# Side-chain changes in a minibinder against a bacterial DUF4154 domain-containing protein

Target sequence: MIYESAKRLLPASAMPRSRNDRRLDSRLKADKQSVLLTLALAFLLATGSNAWSQTSSGYPEYQVKAEMLFRIAEFVNWPSEAFSGPDQPFVIAIAGRDPFNSYLISRAVAERIHDRKVSVVPFEAENHKSYHLVFIERSEHKRLDKLLSEVTGKPVLTVGDTDEFAKHGAHIGFQIIEGRMRFNVNLGSAEKSRLQIPAALLRLASRVYGELKK

Starting binder: MTEAEILEKYRARREEAWRVLRKRWNEYNEAHKNSAPDEEEKERELIAAFDAWMDVIKEVMDEMDRARKQ

A model of the two together, with the target as the first chain:
């Protein structure tokens, strides 16, 4: 029953999936070339700086989270009014300390989300600019309610560093279970966001909060 | 081995696992949209592809952790 309700509320029947699939195929070819160039540049930077080498060694969790963030963002659909035009970038805001140590920015240079350039910026409270995704770093849990109130009702995906964020209203929360990266979804808050979260994403979630009771 | 070398070692496996997951994602969403009789099979294939992708990711993390202990 819960999955049937989520299916009807989540899938965007009007989204041009076949166009997205063709773009994804083209982006995959370009992404391979772009990834190779990006890896070569990152390697050159790492070998040319002791600070780069030391910085890179400490964050395997956040390399994985950066990749997961981009993949999840491709799976979620924003309404057309979330963008002012075809050239507007997909904007990722980081709330709290940036734990990605340049991995997220490096990926943003190399990859697109929904065929848009990606911009990574700090989250600024009371900023009226449109964000499309807000990553909430784990130290922000005491500010979660205030942060969520800034984006409630807007087509902004909220992704928490830990599961507690999804439990308490963020759309998605990351979790590591037995060494594996997983994510959880808050369906109640996701339905209020006007984002379209396909049924497939809910099937992949380890837990879905805010489900309708039987 | 450096983190960059570990990432490159697993690049082809990570990319292939992602490609398979994207294919199963599209197949499941189409089956779900159409209420196809094989929707449950497509769901199992989707979950299996995601788990396979996460297994490759776990191998990367484990190897990076081992490299840091040296």
């Amino acid at each position: 029953m819960i999955y049937e309700s989520a299916k009807r509320l989540l899938p965007a029947s009007a989204m041009p999936r076949s166009r997205n699939d063709r773009r994804l195929d083209s982006r995959l070819k370009a992404d391979k070339q772009s990834v190779l160039l990006t890896l070569a540049l990152a390697f050159l930077l790492a070998t040319g700086s002791n600070a780069w080498s030391q910085t890179s060694s400490g964050y395997p969790e956040y390399q994985v989270k950066a990749e997961m963030l981009f993949r999840i963002a491709e799976f979620v659909n924003w309404p057309s009014e979330a963008f002012s035009g075809p050239d507007q970038p997909f904007v990722i805001a980081i709330a709290g300390r940036d734990p990605f140590n340049s991995y997220l920015i490096s990926r943003a240079v190399a990859e697109r989300i929904h065929d848009r350039k990606v911009s990574v910026v700090p989250f600024e409270a009371e900023n009226h600019k449109s964000y499309h995704l807000v990553f909430i770093e784990r130290s922000e849990h005491k500010r979660l309610d205030k942060l969520l109130s800034e984006v409630t009702g807007k087509p902004v995906l909220t992704v928490g560093d830990t599961d507690e964020f999804a439990k308490h209203g963020a759309h998605i929360g990351f979790q590591i279970i037995e060494g594996r990266m997983r994510f959880n979804v808050n369906l109640g808050s996701a339905e209020k966001s006007r984002l379209q979260i396909p049924a497939a994403l809910l099937r992949l979630a380890s837990r879905v909060y805010g489900e309708l009771k039987k | 081995m450096t983190e960059a070398e570990i990432l490159e070692k697993y690049r082809a496996r990570r990319e292939e696992a992602w490609r398979v997951l994207r294919k199963r994602w599209n197949e499941y969403n189409e089956a779900h949209k159409n209420s196809a009789p094989d929707e449950e099979e497509k769901e199992r294939e989707l979950i299996a592809a995601f788990d396979a992708w996460m297994d490759v990711i776990k191998e990367v993390m484990d190897e990076m952790d081992r490299a840091r202990k040296q």

All structures and binding effects described here were computed rather than measured.

Variant 1. The binder received Arg14Lys, and its predicted affinity for the target was maintained. In the binder's first helix, Arg14 had formed a salt bridge with target Glu67 while lying near the like charge of target Arg107. Lysine kept the bridge without that close approach, so either positive side chain appeared adequate. The template, meaning the best design so far, remained the starting binder.

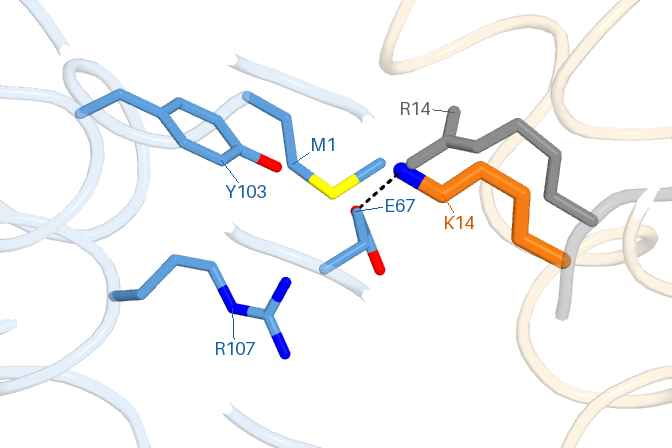
Arg14Lys, with the old side chain in gray, the new one in orange, and target Met1, Glu67, Tyr103 and Arg107 in blue. Here and below, any dashes link polar atoms that lie close in one sampled model; only those that persist from model to model count as bonds in the text.

Variant 2. Asp55Gln was likely a setback. Asp55, in the binder's second helix, had made a salt bridge with target Arg180. Neutral glutamine only grazed that arginine, and the binder shifted on the target. The charge pair had probably helped to position this template, and aspartate was kept.

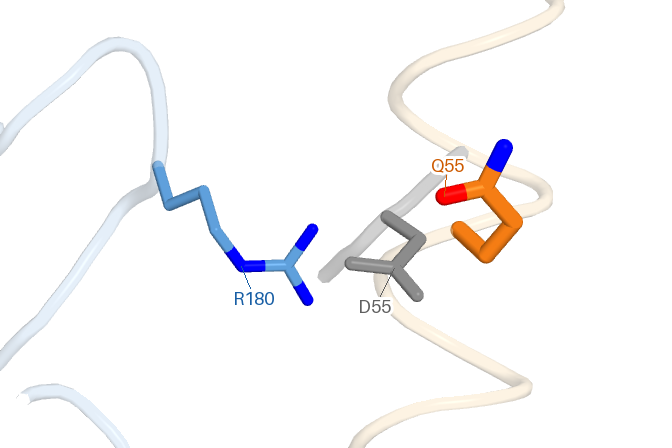
Asp55Gln beside target Arg180.

Variant 3. With Arg68Asp, predicted binding deteriorated versus the template. Near the end of the binder's second helix, Arg68 had only brushed target Ser57 and Gly58. Aspartate made no lasting contact, and the pose moved. Such faint contacts did not explain the decline, and the change was dropped.

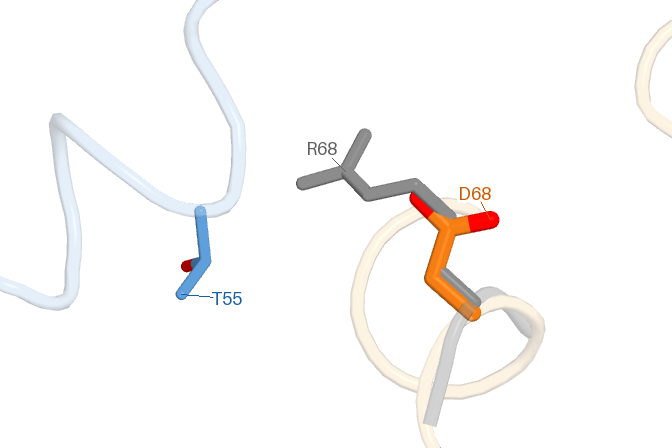
Arg68Asp with target Thr55, the old binder overlaid on the new pose.

Variant 4. Next came Ile47Asp, and computed affinity was maintained. Binder Ile47, in the second helix, had lain at the fringe of target Arg203 and Leu204. Aspartate formed a salt bridge with that arginine, and binder Leu46 also came to rest against it. The new charge pair may only have repaid the cost of drawing charged groups out of water. The template stayed as it was.

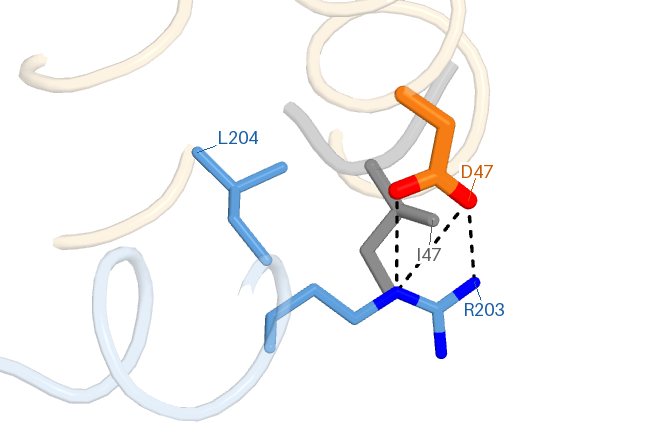
Ile47Asp beside target Arg203 and Leu204.

Variant 5. Val60Met was likely a wash. Neither side chain at this second-helix position made sustained contact with the target. Although the pose shifted, the longer methionine apparently found nothing to grip, and valine stayed.

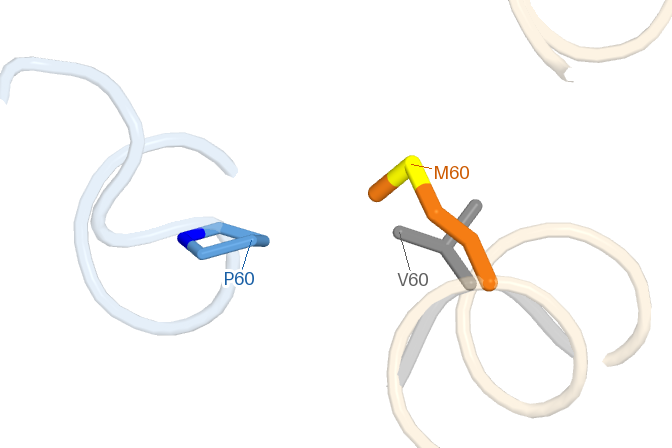
Val60Met with target Pro60, the old binder overlaid on the new pose.

Variant 6. With Ile47Gln, predicted binding held steady versus the template. Glutamine skimmed target Arg203 and Leu204, as isoleucine had, though the binder settled differently. Hydrophobic, acidic and neutral polar side chains had now fared alike here, suggesting a tolerant position at the rim of the interface. Isoleucine was retained.

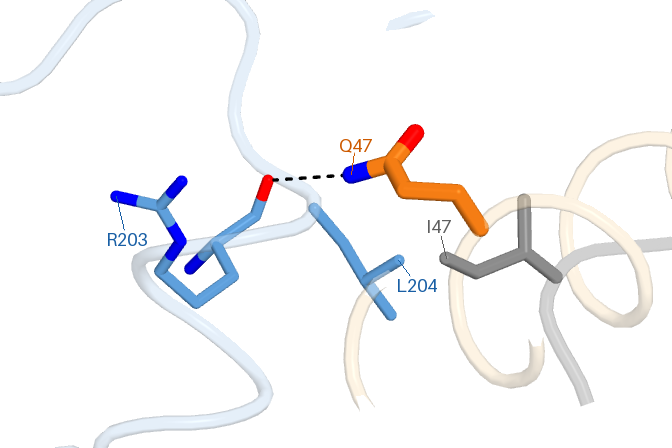
Ile47Gln beside target Arg203 and Leu204.

Variant 7. The change was Trp25Phe, and predicted affinity improved greatly. From the first helix, binder Trp25 had pressed against a hydrophobic patch of target Phe75, Pro198, Ala200, Leu201 and Leu204. Phenylalanine kept all of these but Leu204, and binder Leu21 now reached target Phe75. The smaller ring probably fitted the patch better and let the surrounding helix seat more comfortably, even though it touched less of the target itself. This variant became the template.

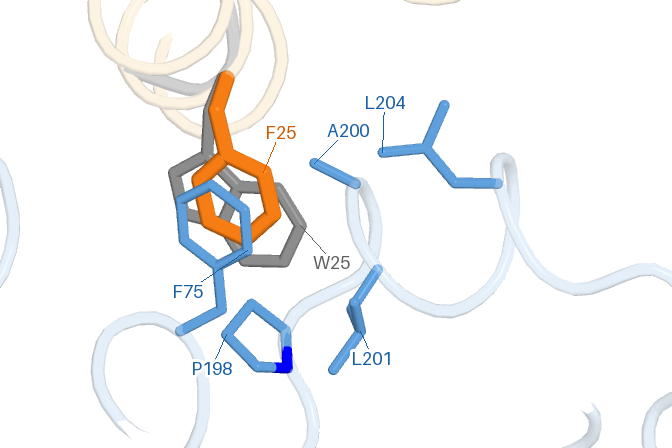
Trp25Phe among target Phe75, Pro198, Ala200, Leu201 and Leu204, the old binder overlaid on the new pose.

Variant 8. Asn29Trp was likely a major setback. One turn beyond Phe25, binder Asn29 had rested on target Ala200 and hydrogen-bonded to its backbone. Tryptophan lay against target Pro198 and Ala199 instead. The pose shifted, parting binder Leu21 from target Phe75 and binder Lys58 from target Arg180. The large ring probably lacked room so near the target's backbone, and it was not kept.

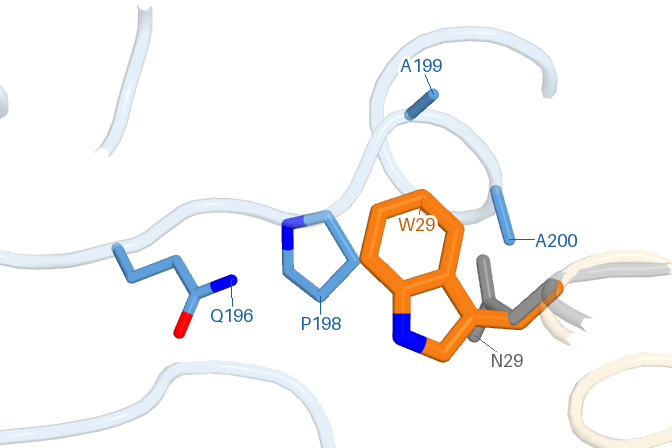
Asn29Trp with target Gln196, Pro198, Ala199 and Ala200, the old binder overlaid on the new pose.

Variant 9. With Asn29Asp, modelled binding held steady versus the template. Aspartate made only glancing contact with target Pro198, Ala199 and Ala200. The backbone hydrogen bond disappeared, as did the contact between binder Leu21 and target Phe75. Because both losses were tolerated here, bulk became the likelier explanation for the tryptophan result. Asparagine remained.

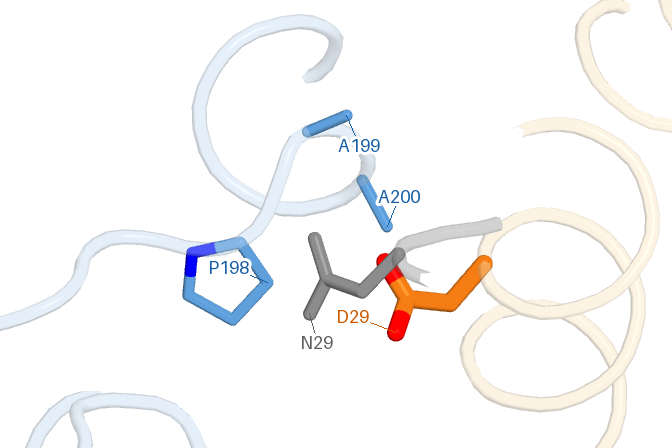
Asn29Asp beside target Pro198, Ala199 and Ala200.

Variant 10. Met61Val followed, and predicted affinity improved. In the template's second helix, Met61 had leaned on target Val64, whereas valine met target Pro60, Gln63 and Val64 in a shifted pose. Binder Leu7 and Met64 gained packing against target Arg107 and Tyr103, respectively, and binder Arg68 hydrogen-bonded to target Gln63. In exchange, binder Arg14 lost its salt bridge to target Glu67, while binder Glu43 and Lys58 stopped packing against target Arg203 and Arg180. The compact, branched side chain may have let this end of the binder nestle closer. This variant, carrying Phe25 and Val61, became the template.

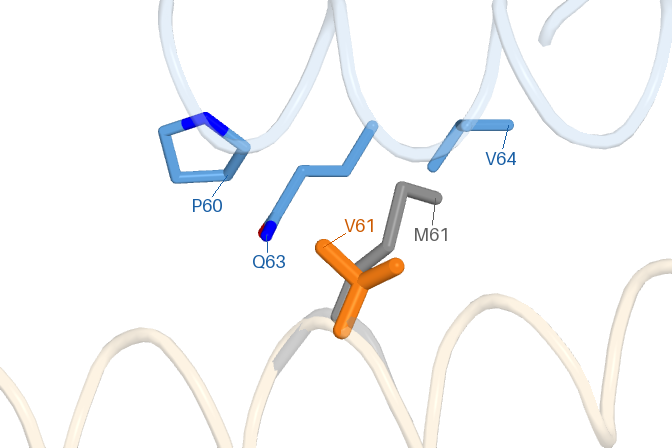
Met61Val with target Pro60, Gln63 and Val64, the old binder overlaid on the new pose.

Variant 11. Phe25Trp was likely a large step backward. Tryptophan again reached target Leu204, but the binder moved and its Asn29 lost a hydrogen bond to the backbone of target Ala199. Neither a new salt bridge from binder Asp51 to target Arg182 nor packing of binder Glu43 against target Arg203 compensated. Phenylalanine had thus been preferred with either methionine or valine at binder position 61, and it stayed.

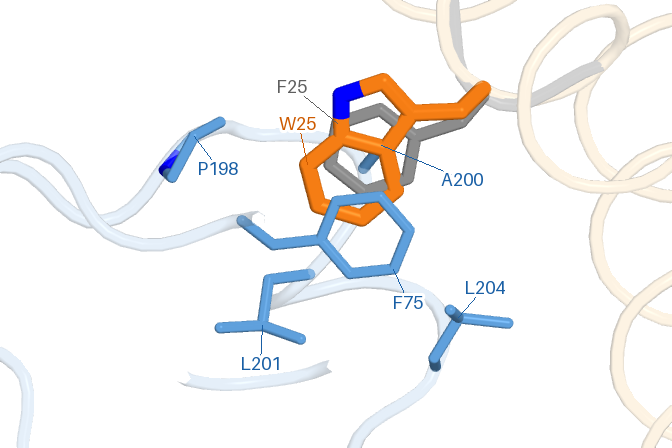
Phe25Trp among target Phe75, Pro198, Ala200, Leu201 and Leu204, the old binder overlaid on the new pose.

Variant 12. With Ile57Tyr, computed binding deteriorated versus the template. Binder Ile57, in the second helix, had sat against target Glu67. Tyrosine added a hydrogen bond to that glutamate and touched target Val64, but the pose changed. Despite some new packing elsewhere, binder Leu7, Asn29 and Val61 lost their respective links to target Arg107, the Ala199 backbone and Gln63. The larger side chain seemed to gain locally at the expense of the overall fit, and it was set aside.

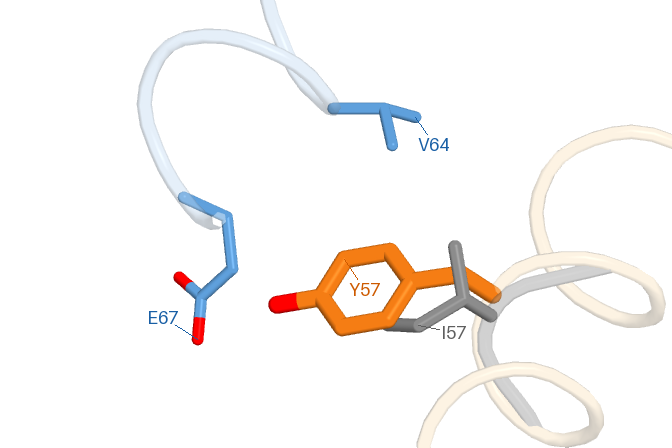
Ile57Tyr with target Val64 and Glu67, the old binder overlaid on the new pose.

Variant 13. The binder received Glu40Ala, and predicted affinity was maintained. Neither side chain engaged the target consistently, which probably explained why the charge was dispensable. Binder Glu43 gained packing against target Arg203 without evident benefit, and the template was unchanged.

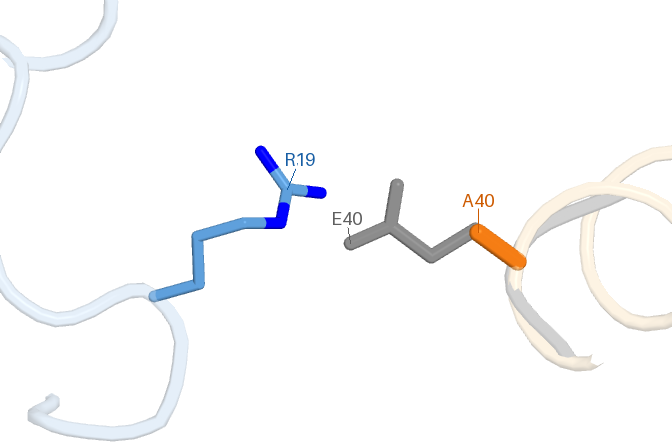
Glu40Ala with target Arg19.

Variant 14. Ile57Arg was likely a setback. Arginine stayed against target Glu67 and formed a salt bridge with it. However, the binder shifted, its Glu3 and Asn29 lost hydrogen bonds to target Gln63 and the Ala199 backbone, and its Leu7 left target Arg107. As with tyrosine, a longer side chain apparently disturbed the fit despite complementary chemistry. Isoleucine was kept.

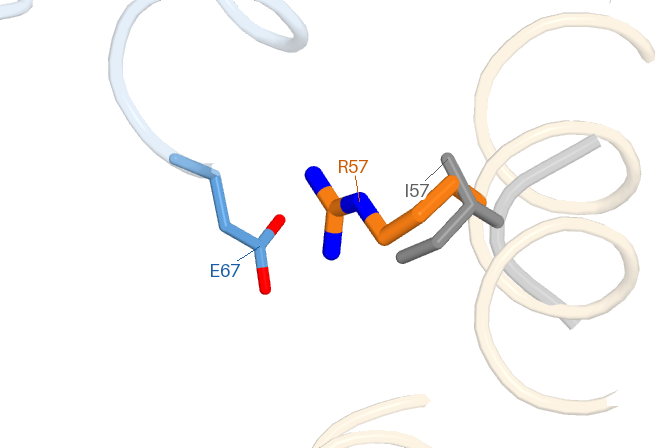
Ile57Arg with target Glu67, the old binder overlaid on the new pose.

Variant 15. With Asp62His, predicted binding held steady versus the template. This second-helix position had no persistent target partner before or after. As the pose moved, binder Glu43 settled against target Arg203, binder Lys58 approached the like charge of target Arg180, and binder Arg68 lost its hydrogen bond to target Gln63. These effects were presumably small or offsetting, and the change was not carried forward.

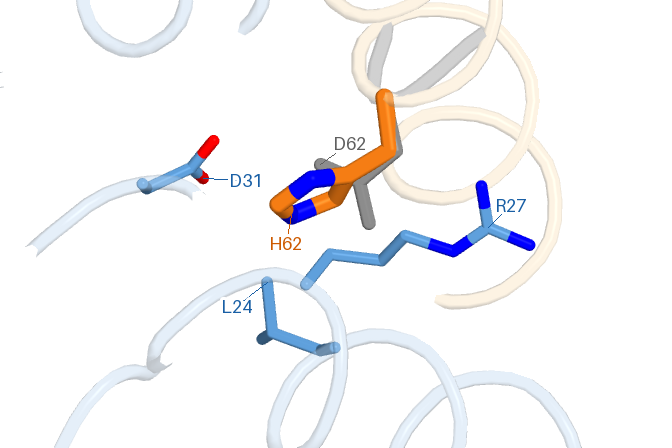
Asp62His with target Leu24, Arg27 and Asp31, the old binder overlaid on the new pose.

Variant 16. The change was Phe50Ile, and predicted affinity worsened. From the second helix, binder Phe50 had spanned target Met68 and Leu204, but isoleucine reached only the leucine. The pose shifted, with the same gain at binder Glu43 and loss at binder Arg68 that Asp62His had tolerated. This pointed to the missing methionine contact as the likelier cause, and phenylalanine stayed.

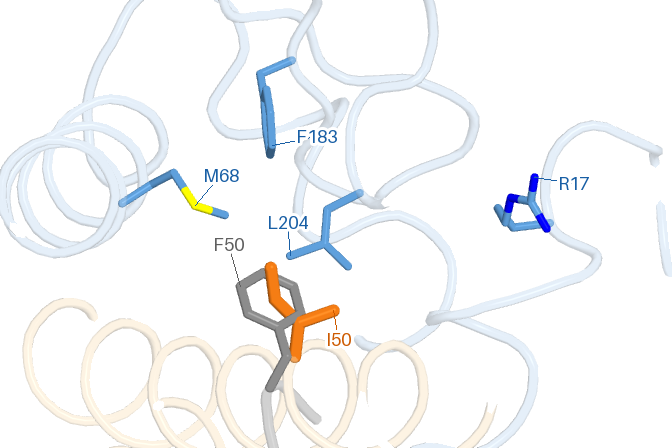
Phe50Ile with target Arg17, Met68, Phe183 and Leu204.

The best design overall was variant 10, which combined Trp25Phe and Met61Val. It ranked far above the start in predicted binding, and its interface was modelled with confidence.

Final binder: MTEAEILEKYRARREEAWRVLRKRFNEYNEAHKNSAPDEEEKERELIAAFDAWMDVIKEVVDEMDRARKQ

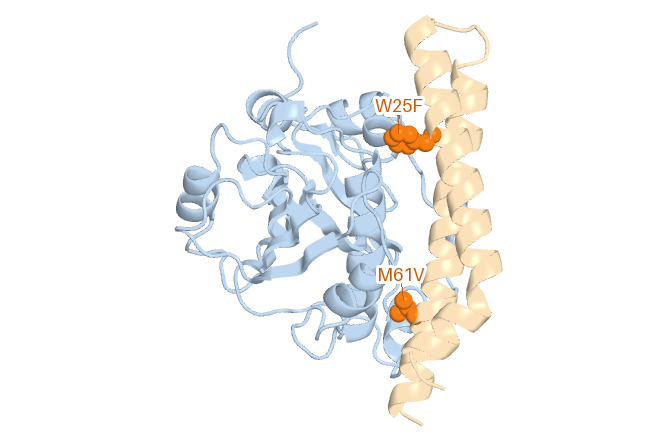
The final complex, with the target in pale blue, the binder in pale orange, and binder Phe25 and Val61 as orange spheres.

Taken together, the predictions favored hydrophobic side chains of well-matched size at four binder positions. Position 25 did much better with phenylalanine than tryptophan against target Phe75, Pro198, Ala200 and Leu201. Position 50 seemed to need phenylalanine's reach to span target Met68 and Leu204. Position 57 preferred isoleucine against target Glu67, and position 61 preferred compact valine against target Pro60, Gln63 and Val64. Binder Trp18, Tyr28, Leu46, Trp53 and Met54 supplied further packing but were never varied.

Among the binder's polar positions, the predictions favored a small residue, asparagine or aspartate, at 29. In the starting design they also favored keeping Asp55, then paired with target Arg180, and Arg68. Binder positions 14, 40, 47, 60 and 62 tolerated the changes tried. The main things to avoid were tryptophan at 25 or 29, tyrosine or arginine at 57, and isoleucine in place of the ring at 50. For this target, the predictions rewarded a good overall fit more than an added salt bridge.